Mutating an antibody Fv against a Cytophagales response regulator receiver protein

The starting design is an antibody Fv, with a heavy chain (HC) and a light chain (LC), set against a response regulator receiver protein from Cytophagales. Nothing here has been assayed; every structure and every effect on binding is a model's prediction.

Starting design: VH: DVQLQESGPSLVKPSQTLSLTCSVTGDSIKNSYWSWIRKFPGNRLEYMGYVINPGVPGYNPSLKSRISITRDTSKNQYYLDLNSVTTEDTATYYCANIYLDYWGQGTLVTVSA VL: DIVLTQSPATLSVTPGNSVSLSCRASQSVRNSLHWYQQKSHESPRLLIKAASTLESGIPSRFSGSGSGTDFTLSINSVETEDFGMYFCQQTNDVNLTFGGGTKLEIK

Target: MDSNESLSIFIVDDDLFCQNLYEQFIRNLGYTNITLFSDGQECLNRLTDQPDVILLDYRMEPLDGLDVLRKIKRFNPDIYLVVISGQDDLQVAVDALKYGAFDYIIKGQNDFEKIESVLKKIQNVMALLQQRPRGRWQKLLTMLGAI

Structure prediction before any mutation:
Amino acid sequence: MDSNESLSIFIVDDDLFCQNLYEQFIRNLGYTNITLFSDGQECLNRLTDQPDVILLDYRMEPLDGLDVLRKIKRFNPDIYLVVISGQDDLQVAVDALKYGAFDYIIKGQNDFEKIESVLKKIQNVMALLQQRPRGRWQKLLTMLGAI
Amino acid sequence: DVQLQESGPSLVKPSQTLSLTCSVTGDSIKNSYWSWIRKFPGNRLEYMGYVINPGVPGYNPSLKSRISITRDTSKNQYYLDLNSVTTEDTATYYCANIYLDYWGQGTLVTVSA
Amino acid sequence: DIVLTQSPATLSVTPGNSVSLSCRASQSVRNSLHWYQQKSHESPRLLIKAASTLESGIPSRFSGSGSGTDFTLSINSVETEDFGMYFCQQTNDVNLTFGGGTKLEIK
Repeated sequence: MDSNESLSIFIVDDDLFCQNLYEQFIRNLGYTNITLFSDGQECLNRLTDQPDVILLDYRMEPLDGLDVLRKIKRFNPDIYLVVISGQDDLQVAVDALKYGAFDYIIKGQNDFEKIESVLKKIQNVMALLQQRPRGRWQKLLTMLGAI
Repeated sequence: DVQLQESGPSLVKPSQTLSLTCSVTGDSIKNSYWSWIRKFPGNRLEYMGYVINPGVPGYNPSLKSRISITRDTSKNQYYLDLNSVTTEDTATYYCANIYLDYWGQGTLVTVSA
Repeated sequence: DIVLTQSPATLSVTPGNSVSLSCRASQSVRNSLHWYQQKSHESPRLLIKAASTLESGIPSRFSGSGSGTDFTLSINSVETEDFGMYFCQQTNDVNLTFGGGTKLEIK
């Protein structure tokens, strides 16, 4: 089964050039179920579409990415949320991971390779959870950094 | 640190193809994505296009019929080809990363008979 | 294309004084407006990204403000090293465009 086609991905970035680059790259990897948002609130309004993955730009207006991240995790903690930031700031990375981000990617630091890697990790975790009871495996994989 | 350097001819005749090379040092070009920008006499800057992994380009629509941006990861270089040039293509050409925070030194190319 | 209009074309200033440079977009670019400096015989240098975020290594006398269509680059207490060209640039469209530039020169 080609799980790339089934994975539902939201890309949230108010920089349309960057958003287009990420979409183009991710489509070239074979993912086809991609929805774009240039507004964090519009993304929040569409969470009922139940995306599997959200790529979230850390810095947006009027809501910053940390506020959007917290609201997403409150709505559905099972969404794999990947924060993307133009800042190489340890505190931003720590805050994102503390509030439940699956991973944190810095724009311009192998960001496209890291996007590919994180999407593959997420697909692997989802495949494992489908094969085994949820709970014990999810906790173990989270602790080992597989997810 | 990442460094970019443009190379190629400084003079090209009208109707020919302008071909430039960007040599990247300090990192592999597979780890980032790369752009070409030019600056005309009179200080007007124009974004020309980019290439991303796995070598997929994106072009300024005004140049789309004439431009090609490619790369060779074994040489750690990426390239600009601009076909059918005219004197209006006289400019300083820069290579840069896709986020435009690393730029080469620029190379002046004059198109003249 | 999104047209970026910079004014004034030339701005003369005595070192120590503060200045503001204007960039106006033909349509909203939200916060996707960036500022570059280019000194003589140098490549462009990113100063401000996303309207107001100071790039690492840029002196704090530089600041950016605005959103939508009207943007300002401010330089508090201009130093002699600040003279040169300043360009705005937008990423709110897949077709990136630059402003025509403002030349900052000694009065």

Numbering runs sequentially along each chain and follows no antibody scheme. Binder residues are marked HC or LC, and unmarked residues are the target's.

The Fv sits across a helical, largely hydrophobic face. HC I98, LC T91 and LC L96 surround F17, while HC Y50 and HC I98 cover L21. HC I52 meets F25, HC Y33 meets F112, and LC V94 rests on N20. HC Y50 hydrogen-bonds to Q24, and HC Y99 to Y22 and D111. The light chain also bonds to the polar loops alongside: LC R30 to the D14 backbone, LC T91 to D15, LC T53 to R59, LC N31 to E61, and LC K49 to the G86 backbone.

Each mutant is built on and compared with the reference, meaning the best design so far.

Q: Should I prioritize HC Y50A/LC S52Y when choosing which binders to make?

A: No, deprioritize it; predicted binding falls. HC Y50, in CDR-H2, lays its ring on L21 and bonds to Q24, and alanine can replace neither ring nor hydroxyl. LC S52, in CDR-L2, has no consistent contact to lose. The missing tyrosine is a plausible cause, but the mutations come together and the mutant cannot be placed reliably. The starting design remains the reference.

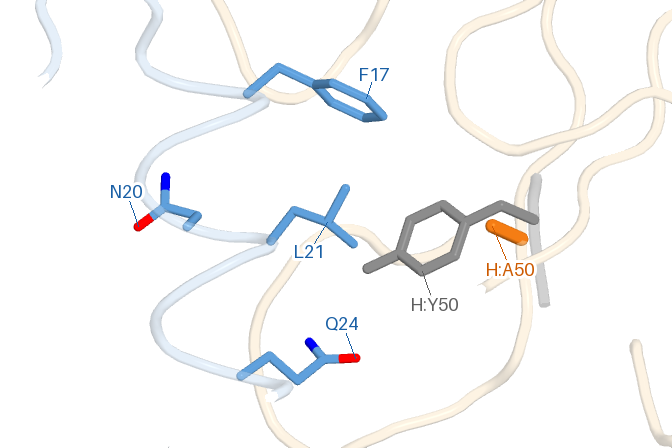
HC Y50A beside target F17, N20, L21 and Q24, with the old side chain gray, the new one orange and target residues blue. In every panel, a dashed line is a polar contact in that particular model; the text follows the consensus of the predictions, so the two can differ.

Q: Could you let me know whether LC R30S tends to improve or spoil binding?

A: It tends to spoil predicted binding, so the reference stands. The CDR-L1 arginine hydrogen-bonds to the D14 backbone. Serine is much shorter and brings no positive charge to this acidic loop, which may matter in this background, though the mutant's position on the target is uncertain.

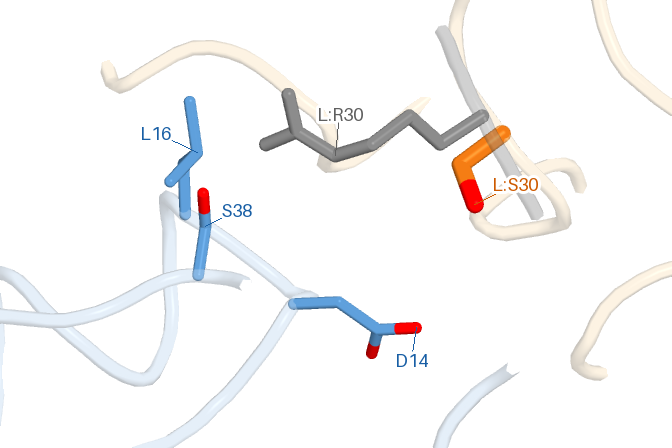
LC R30S with target D14, L16 and S38.

Q: Would you kindly tell me whether HC Y99F is a gain or a loss for binding?

A: Seemingly a large loss, as modelled, and the tyrosine stays. This CDR-H3 residue lies against K107, G108 and D111 and hydrogen-bonds to Y22 and D111. Phenylalanine lacks only the hydroxyl, yet no dependable complex emerges. That suggests the polar bonds anchor the loop in a way the ring alone cannot.

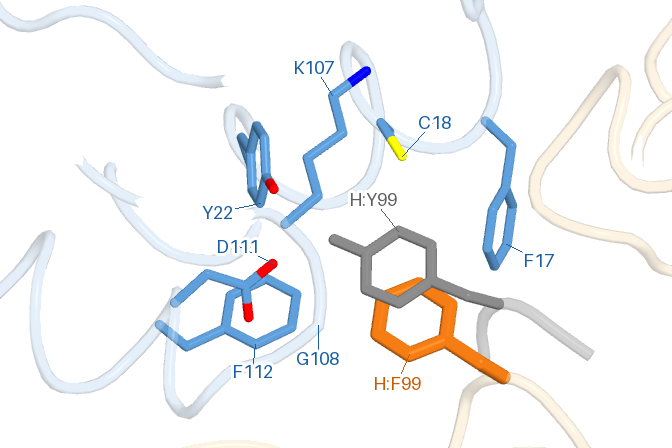
HC Y99F among target Y22, K107, G108, D111 and their neighbors.

Q: Should I prioritize LC R30M/L96R?

A: No; predicted binding falls sharply, and neither mutation is kept. Methionine cannot reproduce the bond from LC R30 to the D14 backbone. In CDR-L3, LC L96 presses against F17, and arginine there would put a charge into a hydrophobic cluster, where shedding its water is costly. Either may contribute, and the model settles on no clear arrangement.

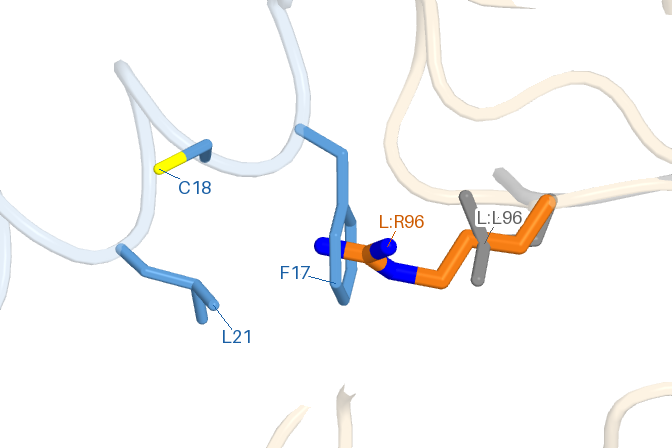
LC L96R, laid onto the reference's pose, with target F17, C18 and L21.

Q: Does HC V56H/I98F tend to improve or spoil binding?

A: It is predicted to spoil it badly, leaving the reference unchanged. HC V56, in CDR-H2, only grazes Q24 and N28, whereas HC I98, in CDR-H3, fits against F17 and L21. A rigid phenyl ring may be too bulky for that space. With no trustworthy structure for the mutant, however, the histidine cannot be cleared.

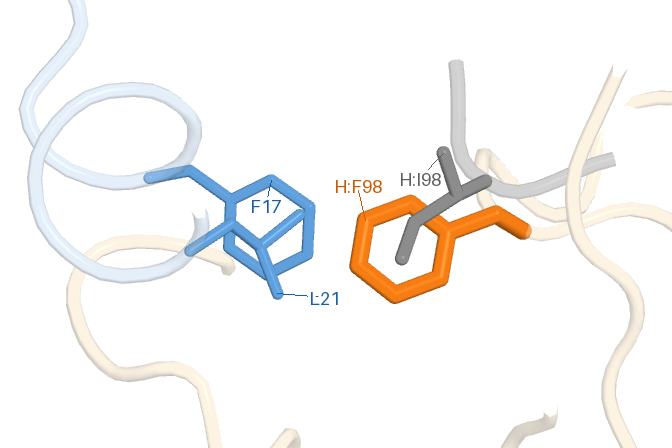
HC I98F with target F17 and L21.

Q: Is HC Y33F/LC R30S a gain or a loss, in your view?

A: A predicted gain, and this mutant becomes the reference. In CDR-H1, HC Y33 leans on F112, while HC F33 reaches L21, Q24 and F25 as well. LC S30 gives up the arginine's backbone bond and merely brushes D14, and elsewhere the HC P54 backbone gains a bond to N28. Since LC R30S alone fares worse, the benefit probably comes from HC Y33F. Without its hydroxyl, the ring may settle more easily into the hydrophobic patch.

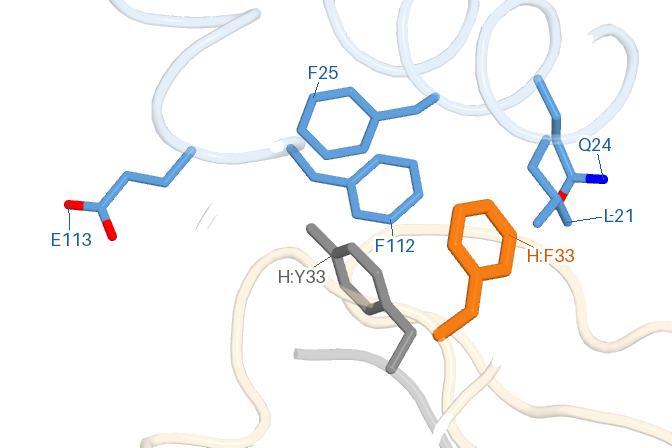
HC Y33F with target L21, Q24, F25 and F112.

Q: Should HC Y50T/I98L be high on my list to make?

A: No; computed binding drops steeply, and the reference holds. HC Y50 now covers F17 and L21 and bonds to Q24, a span threonine is probably too short to match. Leucine keeps the size of HC I98 but moves its branch point, which could alter the fit against F17 and L21. The mutant docks too uncertainly to show which matters more.

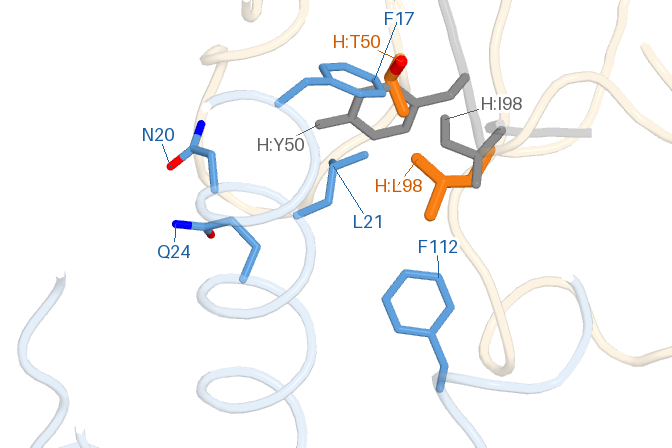
HC Y50T/I98L with target F17, N20, L21, Q24 and F112.

Q: I would appreciate knowing whether HC V56I tends to improve or spoil binding.

A: It tends to spoil it in the model, so valine stays. Valine only skims Q24, and the longer isoleucine gains packing against N28. HC P54 also packs against N28, and LC T53 bonds to R59. But HC F33 loses L21 and Q24, and HC N31 loses F25. New contacts at the rim seem not to repay those lost nearer the hydrophobic center.

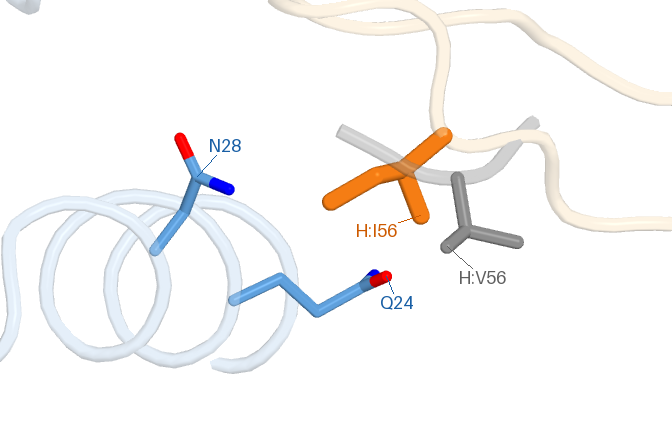
HC V56I with target Q24 and N28.

Q: Would you call LC D93S a gain or a loss?

A: Seemingly neither; the prediction is a wash, and the mutation is not kept. Aspartate and serine at this CDR-L3 position both make only glancing contact with L16 and F17, so the charge appears to do little.

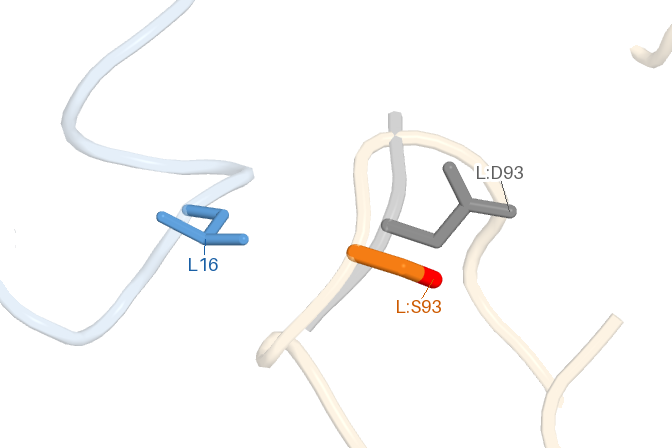
LC D93S with target L16.

Q: Should I prioritize LC K49T?

A: No, deprioritize it; predicted binding falls a long way, and lysine stays. Although it is a framework residue, LC K49 hydrogen-bonds to the G86 backbone. Threonine can also donate a hydrogen bond but probably cannot reach that far, and the model finds no convincing placement for the mutant.

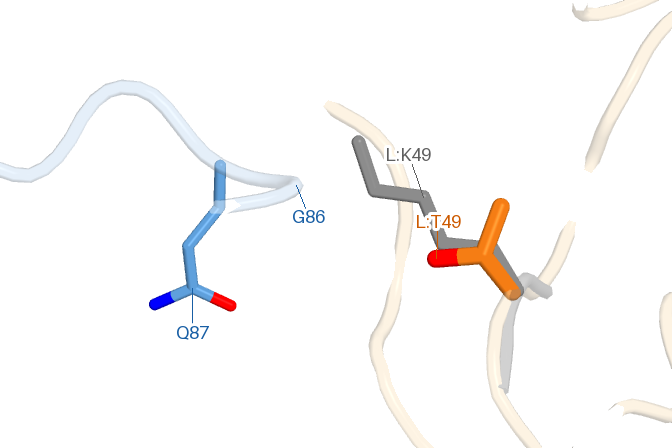
LC K49T, laid onto the reference's pose, with target G86 and Q87.

Q: Could you tell me whether HC F33I tends to improve or spoil binding?

A: It is expected to spoil it severely, and phenylalanine stays. The ring contacts L21, Q24, F25 and F112, while the isoleucine mutant has no well-defined binding mode. Hydrophobicity alone seems insufficient: this patch apparently needs the breadth of a flat aromatic ring, which both tyrosine and phenylalanine supply.

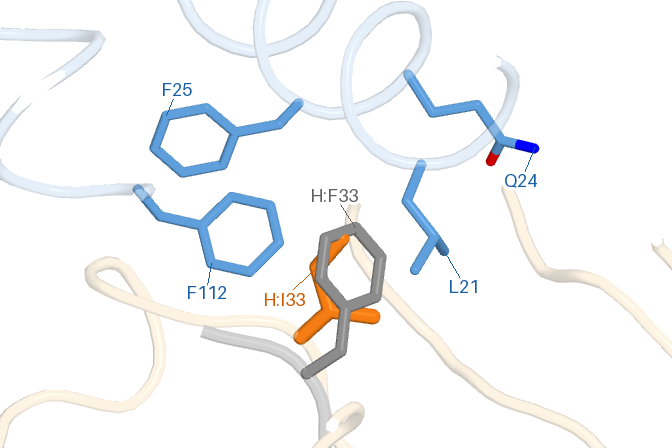
HC F33I with target L21, Q24, F25 and F112.

Q: Would you kindly say whether HC I52F is a gain or a loss?

A: Seemingly a large gain, as computed, and it becomes the reference. By this point the CDR-H2 isoleucine hardly reaches Q24 and F25, whereas phenylalanine lies against F25 and N28. New hydrogen bonds join HC Y50 to N20 and HC N53 to N28, though HC N31 leaves F25 and HC P54 loses its backbone bond to N28. The larger ring likely fills a gap and gives F25 an aromatic partner.

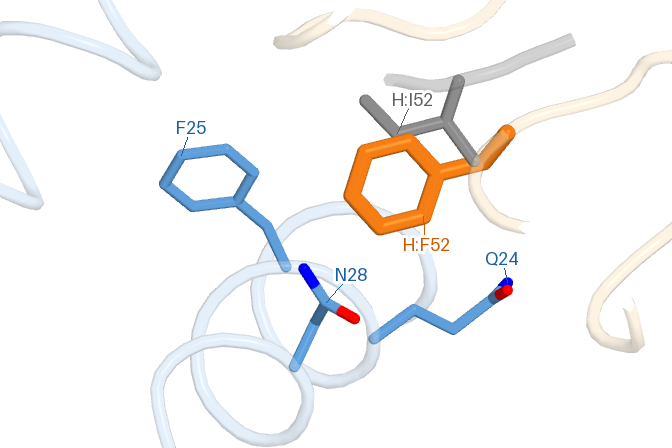
HC I52F with target Q24, F25 and N28.

Q: Should I give priority to HC Y99N/LC A50W?

A: No; predicted binding is far weaker, and both mutations are dropped. Asparagine is polar but probably too short to keep the bonds from HC Y99 to Y22 and D111, and it has no ring to set against G108. LC A50, in CDR-L2, just brushes R59, and tryptophan could crowd it. The mutant's pose is unresolved, and the two effects cannot be separated.

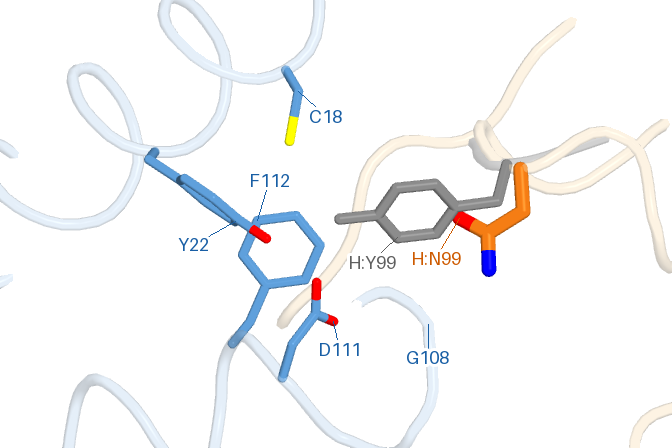
HC Y99N, laid onto the reference's pose, with target C18, Y22, G108, D111 and F112.

Q: With HC F52 in place, does LC D93S tend to improve or spoil binding?

A: It seems to do neither in the model, so the reference is unchanged. Both side chains again sit at the fringe of L16 and F17. The same result in two backgrounds suggests that this side chain contributes little.

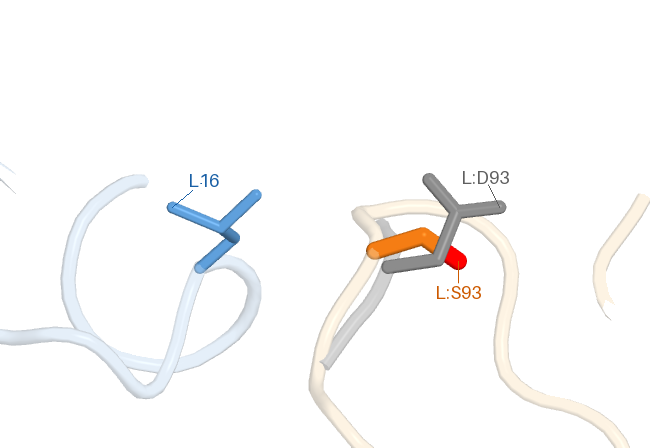
LC D93S beside target L16.

Q: In your view, is HC I98V/D101K a gain or a loss?

A: A modelled gain, and both CDR-H3 mutations enter the reference. Valine is one carbon smaller than isoleucine, keeps its branching next to the backbone, and still meets F17 and L21. Neither aspartate nor lysine at HC 101 holds a lasting target contact. Elsewhere, HC Y99 gains packing against C18, LC S32 meets D15, and LC N92 bonds to the D14 backbone. Valine may let the Fv sit closer, or the charge reversal may suit the target's acidic residues; the contacts do not decide between these.

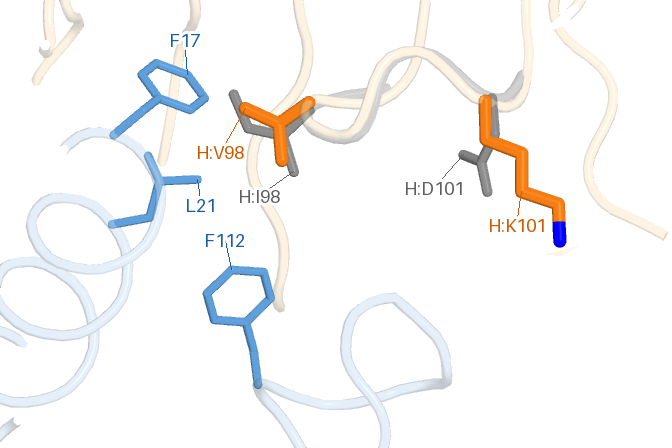
HC I98V/D101K with target F17, L21 and F112.

Q: Should I prioritize HC V56I/LC N31S?

A: No particular reason to; predicted binding is about the same, and the reference stands. Here isoleucine, like valine, only skims Q24. In CDR-L1, LC N31 bonds to and rests against E61, while serine scarcely reaches R59 or E61. That bond may be dispensable, although the two mutations could offset each other.

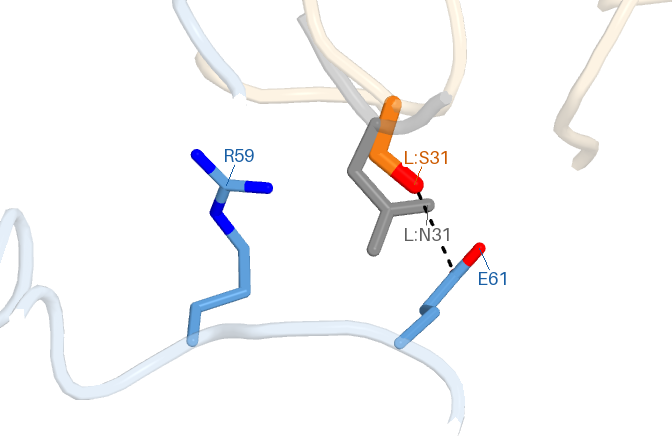
LC N31S with target R59 and E61.

The best design overall carries HC Y33F/I52F/I98V/D101K and LC R30S. It is predicted to bind far better than the start, with a confidently modelled interface in which LC S30 bonds to D14 and LC S52 to R59.

Final design: VH: DVQLQESGPSLVKPSQTLSLTCSVTGDSIKNSFWSWIRKFPGNRLEYMGYVFNPGVPGYNPSLKSRISITRDTSKNQYYLDLNSVTTEDTATYYCANVYLKYWGQGTLVTVSA VL: DIVLTQSPATLSVTPGNSVSLSCRASQSVSNSLHWYQQKSHESPRLLIKAASTLESGIPSRFSGSGSGTDFTLSINSVETEDFGMYFCQQTNDVNLTFGGGTKLEIK

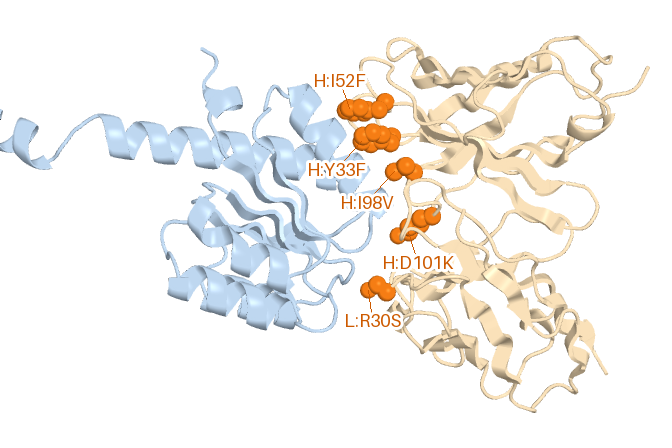
The whole final complex, with the target pale blue, the binder pale orange and side chains that differ from the start as orange spheres.

For this target, the predictions favor aromatic rings over the helical face: phenylalanine at HC 33 for L21, F25 and F112, phenylalanine at HC 52 for F25 and N28, and tyrosine at HC 50 to cover F17 and L21 while bonding to N20 and Q24. Around F17 they favor compact hydrophobic residues, HC V98 and LC L96, though the evidence there and at HC 50 comes from paired mutations. They also favor keeping the polar anchors, namely the HC Y99 hydroxyl at Y22 and D111 and the long LC K49 at G86. LC T91, never mutated, adds bonds to D15 and the backbone of L16 and F17.

The predictions argue against trimming those anchors, replacing the rings with smaller side chains, or trading central packing for rim contacts, and probably against putting bulk or charge beside F17.